Side-chain changes in a nanobody designed against a phage XkdN-like protein

The target was a phage XkdN-like protein from Clostridiaceae: MSKGKKLTLDDFRKKALQREKAKKLFTFIDVDGFGEIRFERPTDNEILRYMNECARAVKVDEKGNVTEQDLSITFEASKELVYVCCPFLQDRELREELDIKDPLDVVSKIFGINGTIEIASQIVEEFEGGKLTEQVVEDVKN

The starting binder was a nanobody (VHH): EVQLVESGGGVVQPGGSLRLSCVASRIDYGIPAMAWYRQTPGNQRDWLATISYSGIILYADSVKGRFTVSRDNAKNTVYLQMNSLRPEDTALYYCRDSSHDYWGQGTLVTVSS

This is the structural model for those sequences.
């Protein structure tokens, strides 16, 4: 029983190892018109880059009110996260069949602007459960 | 409105190197993703490389290992370092802002002896 118990180093080490083993390596996200698509866990760098870009897309005043939003920044960061997490989108034959040259354009061609932003938000929720990222995405949508 | 200006083109011998620059103006946040393309007469523009603000870098197979893209976000500038140039690299080189599908006017690279 761990509730109310002070954690020993041995207990902490065991819990840390269990948490590492329990990390989800991939998930399925239901995308309208496609069903469930497989997404792989982003690296810490990839998710932090996405979070930093989403934060950069919004400016606030001294009271915390959003004064400026640049959805193009959010959209581009979303394309990047969705692309790196989805091997299906990285397929060269798919890109060629769609007559798309730049690989990142495949994401928006298939999912559109809003779909891409929503999928990126779901990726973060599935792998990190990040309330900060959800708050930044909600502020941009508002 | 974003304006894109390419520079650095010129005439170079086979095996030589050139560094292209693309400067973006009228942008407060920096460009999220920039790409390099090239075009020969009678053909569609070919994608070469993409570099995002966050650091994703993608290359076409035809230039991987010879071309390197980089960016300086403080200057809103993207670079294309082209090494080991070949006559088939002769083309008009463009940069593109993928957020707004804006293109520069291009800079000409000629690889000939």
């Amino acid at each position: 029983m761990s509730k109310g118990k002070k954690l020993t180093l041995d207990d902490f080490r065991k819990k840390a190892l269990q948490r590492e083993k329990a990390k989800k390596l991939f998930t399925f996200i239901d995308v309208d018109g496609f069903g469930e698509i497989r997404f792989e866990r982003p690296t810490d760098n990839e998710i932090l880059r996405y979070m930093n870009e989403c934060a950069r897309a919004v400016k606030v005043d001294e009271k915390g009110n959003v004064t400026e939003q640049d959805l193009s920044i959010t959209f581009e960061a979303s394309k990047e996260l969705v692309y790196v997490c989805c091997p299906f989108l990285q397929d060269r034959e798919l890109r060629e069949e769609l007559d798309i040259k730049d690989p990142l354009d495949v994401v928006s061609k298939i999912f559109g602007i809003n779909g891409t932003i929503e999928i990126a938000s779901q990726i973060v929720e599935e792998f990190e459960g990040g309330k900060l990222t959800e708050q930044v995405v909600e502020d941009v949508k508002n | 409105e974003v304006q894109l200006v390419e520079s650095g083109g010129g005439v170079v011998q086979p095996g030589g190197s050139l560094r292209l620059s693309c400067v973006a103006s009228r942008i407060d946040y920096g460009i999220p993703a920039m790409a390099w393309y090239r075009q020969t007469p009678g053909n569609q523009r070919d994608w070469l490389a993409t570099i995002s603000y966050s650091g994703i870098i993608l290359y076409a197979d035809s230039v991987k290992g010879r071309f390197t893209v980089s960016r300086d976000n403080a200057k809103n500038t993207v670079y294309l370092q082209m090494n080991s140039l070949r006559p088939e690299d002769t083309a008009l080189y463009y940069c593109r802002d993928s957020s707004h599908d804006y293109w520069g006017q291009g800079t000409l690279v000629t690889v000939s002896s």

Every structure here, like every gain, loss or neutral result, was computed rather than measured. Residues are numbered sequentially along each chain, not by an antibody scheme.

The site was largely helical and rich in acidic residues, including the target's E68, D70, E76, E80, D102 and D105. Among them lay the basic R49 and R56 and the nonpolar surfaces of I73, Y83, P103 and L104. Each mutant was made from the running best, initially the starting binder, and compared with it.

On a quick pass, Y29D in CDR1 seemed neutral for predicted binding. The tyrosine had rested against the target's K59, D70 and I73. Aspartate gave up those contacts but kept the backbone hydrogen bond to target R56, and elsewhere binder D61 lost its salt bridge to target R92. The ring was apparently dispensable in this setting, but with no gain, the substitution was not kept.

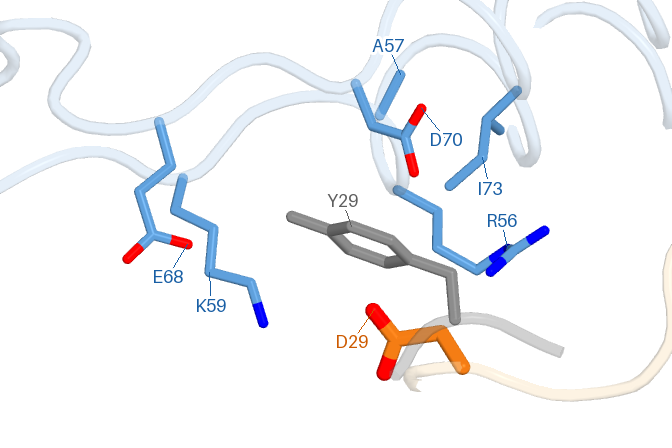
Y29D is shown with the old side chain in gray, the new one in orange, and target residues including R56, K59, D70 and I73 in blue. Dashes in these pictures mark polar contacts in a single prediction; the text follows the consensus of the predictions, so the two can differ.

If Y29H, P32I, S54N and S99W were made together, the prediction ran, binding would be severely compromised. The original residues spanned all three CDRs, with binder S54 and S99 hydrogen-bonding to target E80 and E76, respectively. The mutant could not be placed reliably on the target, and no single substitution could be blamed.

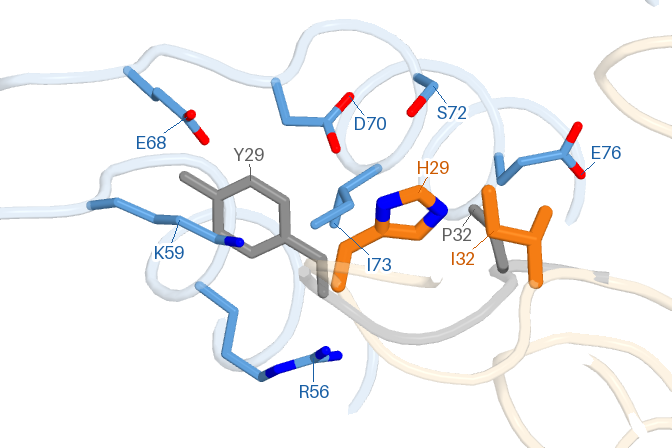
Y29H and P32I are shown near target R56, K59, D70, I73 and E76.

S99Y alone made predicted binding weaker. This CDR3 serine had sat against target E76 and hydrogen-bonded to it. A bulky ring may have been hard to accommodate there, although the mutant's position was too uncertain to confirm that.

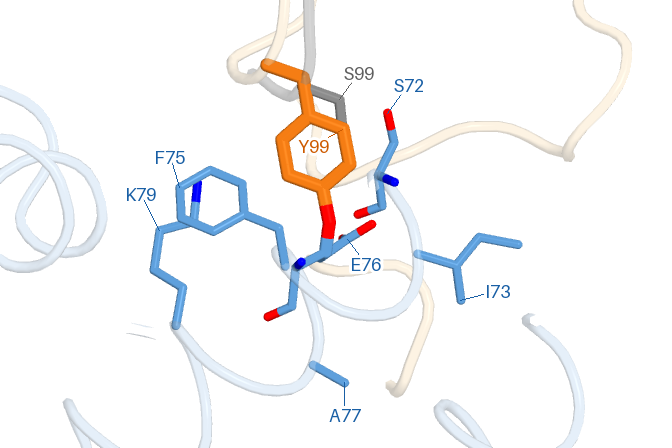
S99Y is shown near target S72, F75, E76 and K79.

Given D28K, G30D, I56H and S99R, the binder was expected to bind far worse. Binder D28 had lain near the like charge of target E68, G30 had grazed target R56, and I56 and S99 had met target E80 and E76. Adding positive charge near acids looked reasonable on paper, but no dependable arrangement of the complex emerged, so the cause of the loss stayed unresolved.

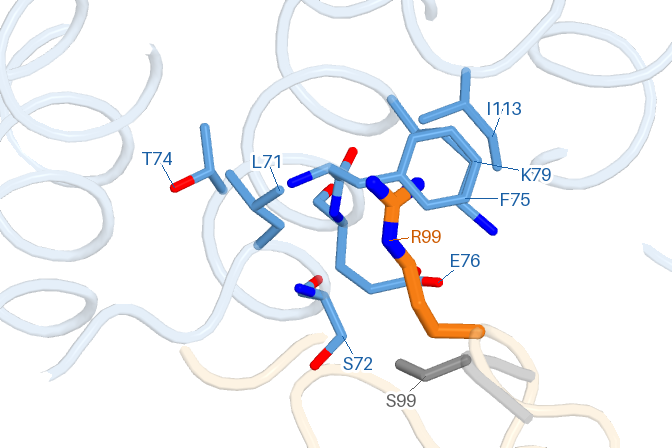
S99R is shown near target S72, F75, E76 and K79, with the mutant laid onto the earlier design's pose.

At first look, P32L in CDR1 seemed to help modelled binding. Proline had touched only E76 of the target, whereas leucine also reached S72 and I73. Elsewhere, binder I56 picked up target V84 and binder Y53 left target R56. The longer nonpolar side chain probably covered the helix surface more fully. This mutant became the running best.

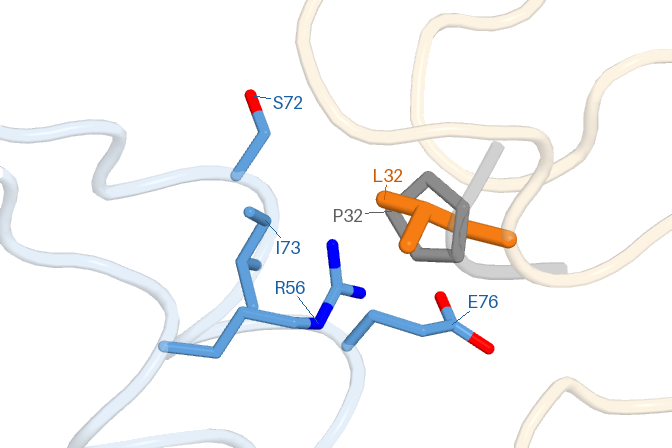
P32L is shown with target R56, S72, I73 and E76.

Were G30I made, computed binding would probably suffer. The glycine had no lasting contact in the running best, and isoleucine only brushed target R56. Although binder Y53 regained that arginine, binder Y29 lost its backbone hydrogen bond to it, along with its packing on target D70 and I73. A branched residue in place of a flexible glycine may have distorted CDR1.

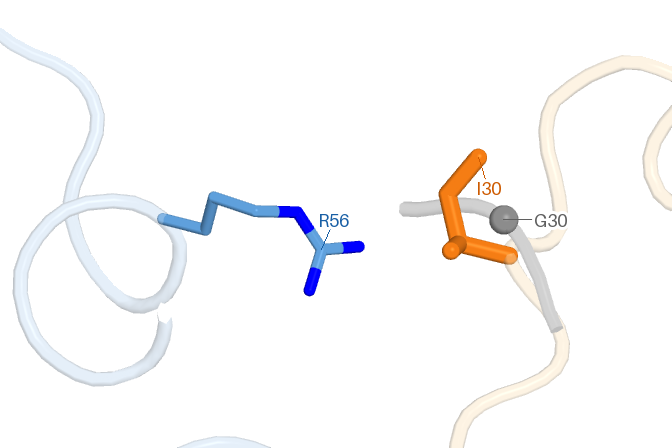
G30I is shown beside target R56.

S54D in CDR2 made predicted binding much weaker. Both residues lay against target R49 and formed a backbone hydrogen bond with it, but serine's hydrogen bond to target E80 gave way to two negative charges close together. That repulsion was the likely cost, and binder Y29 also lost its bond to target R56.

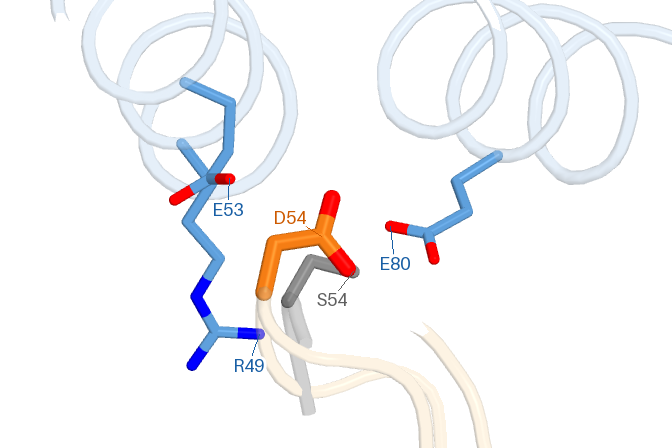
S54D is shown with target R49, E53 and E80.

With Y29K, T50I, S54A and L58M, the binder was predicted to bind the target far worse. The set removed the hydroxyls through which binder T50 and S54 had bonded to target D102 and E80, and it replaced the packing side chains of binder Y29 and L58. No trustworthy model of the complex resulted, and the individual effects could not be separated.

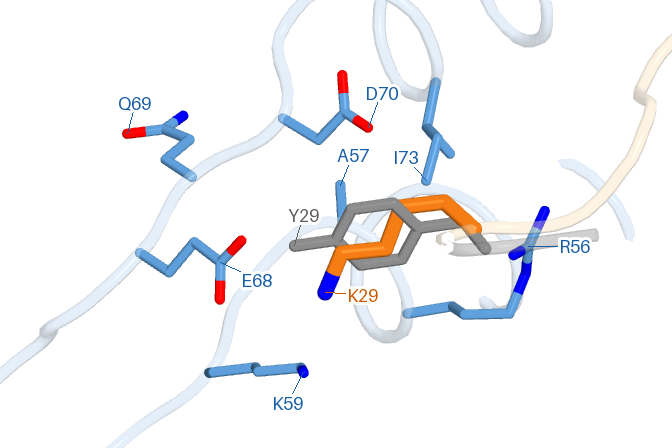
Y29K is shown near target R56, K59, E68, D70 and I73.

A quick pass on L58F in CDR2 suggested a large gain in predicted binding. Phenylalanine met the same target residues as leucine had, Y83, P103 and L104, so its broad, flat ring presumably fitted that nonpolar patch better. Nearby, binder Y53 gained a hydrogen bond to the backbone of target R49, while binder S54 lost its backbone bond to R49 and binder S52 and I56 lost some packing. The substitution joined P32L in the running best.

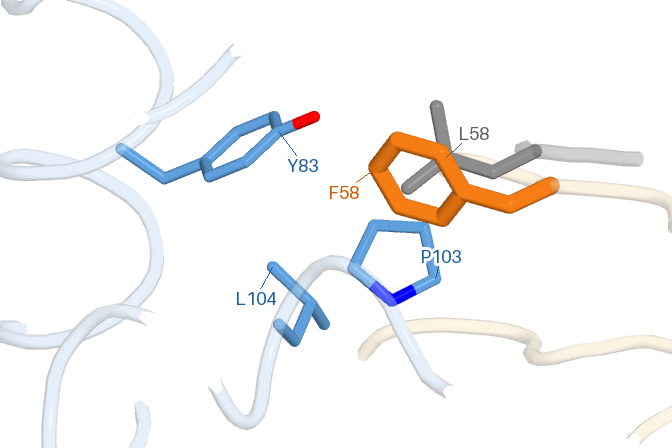
L58F is shown with target Y83, P103 and L104.

If A33T, S98K, S99G and H100Y were made together, modelled binding would probably be improved. In CDR1, T33 formed a hydrogen bond to target E76, which alanine had hardly reached, while in CDR3 G99 gave up the serine's bond to that same acid. Binder K98 replaced a hydrogen bond to target D102 with salt bridges to D102 and D105, as binder R96 lost its own bridges to them. Binder Y100 traded histidine's hydrogen bond to target S72 for one to target D70 and lay against both. The new groups plausibly suited this acidic surface, but the gain belonged to the set, and all four were carried forward.

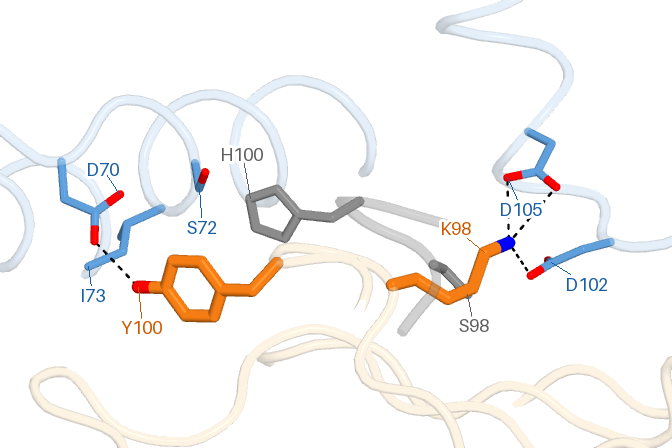
S98K and H100Y are shown with target D70, S72, D102 and D105.

F58I made computed binding far weaker. Isoleucine still touched target P103 and L104 but no longer reached Y83, and binder Y53 shifted from target R49 and E76 toward target R56. Being hydrophobic was evidently not enough at position 58, where size and shape also seemed to count.

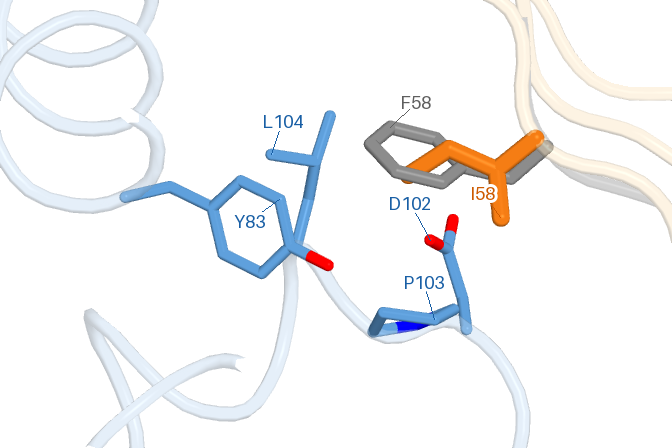
F58I is shown with target Y83, D102, P103 and L104.

Given the reversion F58L, the binder was expected to bind worse. Leucine kept target P103 and L104 but this time missed Y83. The earlier contacts of binder S52, S54 and I56 returned, while binder Y53 lost its hold on target R49 and E76. This suggested that the ring influenced how the whole of CDR2 sat, and F58 stayed.

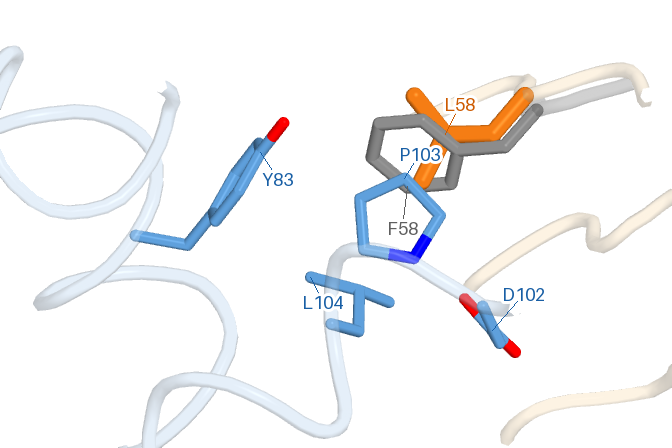
F58L is shown with target Y83, D102, P103 and L104.

At first look, I56R in CDR2 seemed to leave predicted binding about the same. Isoleucine had leaned on target E80. The arginine kept that contact, touched target V84 and formed salt bridges to target E46 and E80, while binder Y53 lost its bond to the backbone of target R49. The cost of stripping water from charged groups and ordering a long side chain may have offset the new bridges. The running best retained I56.

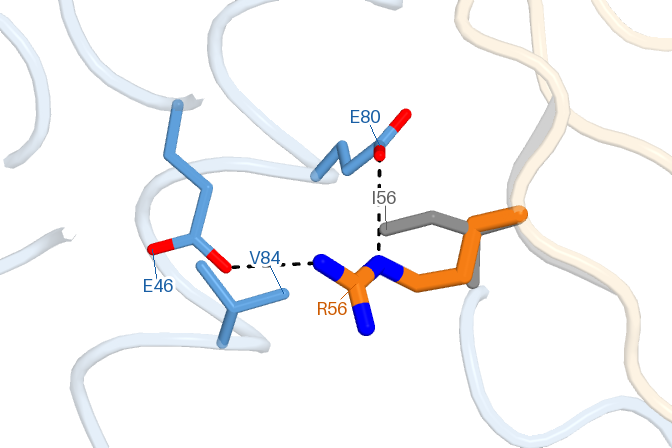
I56R is shown with target E46, E80 and V84.

Were S54P made, predicted binding would probably be compromised. Proline stayed against target R49 but had no hydroxyl to offer target E80, and binder Y53 lost its contacts with target R49 and E76. The missing hydrogen bond, a stiffer loop or both could have been responsible.

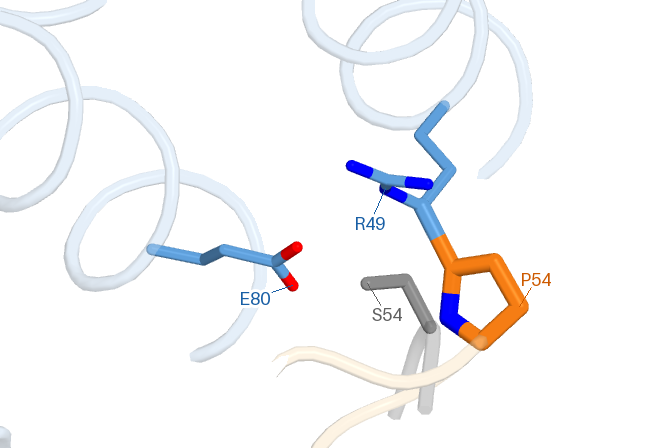
S54P is shown with target R49 and E80.

K98D made modelled binding much weaker. Where lysine had bridged target D102 and D105, aspartate set another negative charge beside them, and binder Y53 also lost its bond to the backbone of target R49. Charge at position 98 therefore appeared important, although a reversal could not tell how much lysine had gained over the original serine.

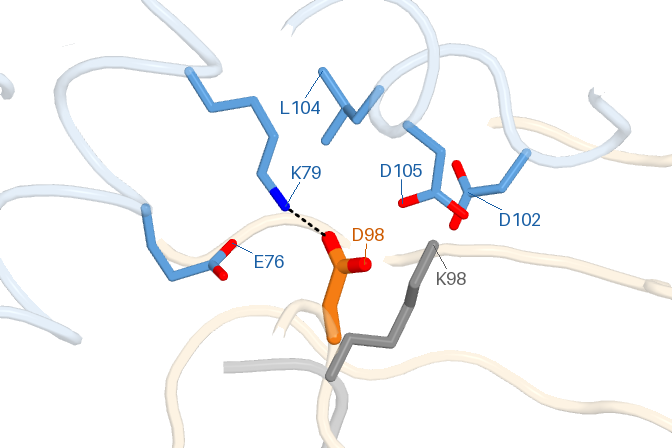
K98D is shown near target D102, L104 and D105.

With M34T, S52T, I56L and F58L, the binder was predicted to bind worse. Binder position 34 made no lasting target contact before or after, T52 and L56 both stayed engaged with target E80, and L58 again missed target Y83. Binder W47 and S54 gained hydrogen bonds, but binder Y29 came away from target E68, D70 and I73. F58L had been unfavorable alone and may have explained the loss, leaving the other substitutions undecided.

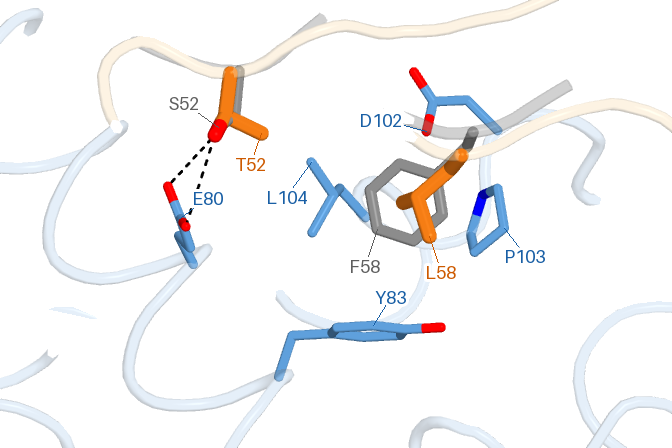
F58L and S52T are shown with target E80, Y83, P103 and L104.

On a quick pass, S54N seemed to hurt computed binding. Asparagine remained against target R49 but, though able to donate hydrogen bonds, made none to target E80. Binder Y53 again moved from target R49 and E76 toward target R56. Taken with the aspartate and proline mutants, this pointed to a need for serine's short hydroxyl side chain.

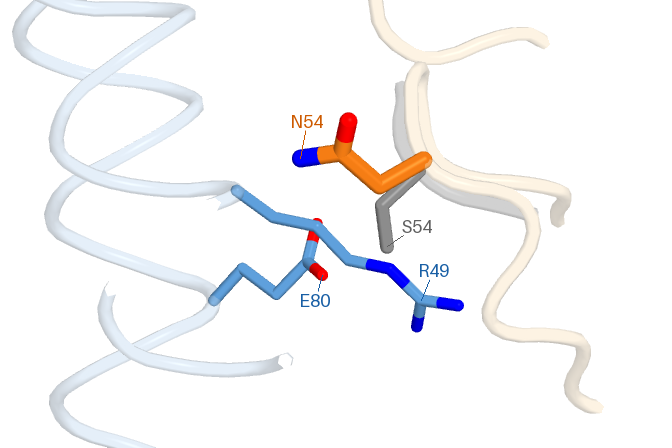
S54N is shown with target R49 and E80.

If Y29V were made, binding was expected to be impaired. Tyrosine had hydrogen-bonded to target E68, made a backbone bond with target R56 and covered target K59, D70 and I73. Valine held none of these. Binder L32 also lost its packing, and new contacts from binder I31 and Y100 did not compensate. Since aspartate had been tolerated in the starting binder, the trouble may have been a displaced CDR1 more than the missing ring.

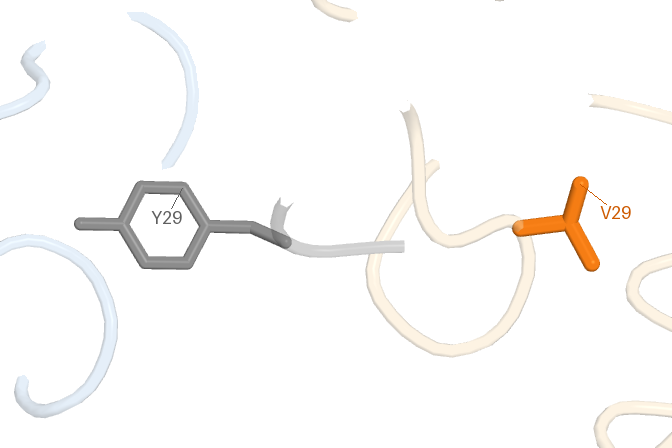
Y29V is shown with the old binder laid onto the new pose and no target residue near enough to draw.

The best design overall carried P32L, A33T, L58F, S98K, S99G and H100Y, and it was predicted to bind far better than the starting nanobody.

Its sequence was: EVQLVESGGGVVQPGGSLRLSCVASRIDYGILTMAWYRQTPGNQRDWLATISYSGIIFYADSVKGRFTVSRDNAKNTVYLQMNSLRPEDTALYYCRDKGYDYWGQGTLVTVSS

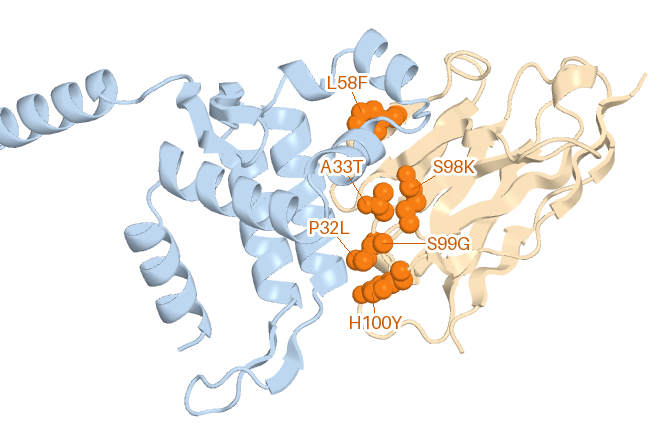
The whole final complex is shown with the target in pale blue, the binder in pale orange and the side chains that differ from the start as orange spheres.

Against this target, the predictions favored an aromatic ring at binder position 58, lying on target Y83, P103 and L104, and a leucine at binder position 32, covering target S72, I73 and E76. They also favored matching the target's acids with well-placed partners, most clearly serine at binder position 54 for E80 and lysine at binder position 98 for D102 and D105. Binder T33 and Y100 bonded to target E76 and D70, though they were supported only as part of a group. Binder Y29, W47, T50, S52, Y53, I56 and D61 completed the modelled interface, and position 56 accepted arginine about as well as isoleucine.

The predictions went against aspartate at binder positions 54 and 98, proline or asparagine at 54, and leucine or isoleucine at 58. They also disfavored the branched valine at 29 and isoleucine at 30, and probably any bulky residue at 99. Extra salt bridges alone did not ensure a predicted gain, and a substitution was best judged together with what happened to the rest of its loop.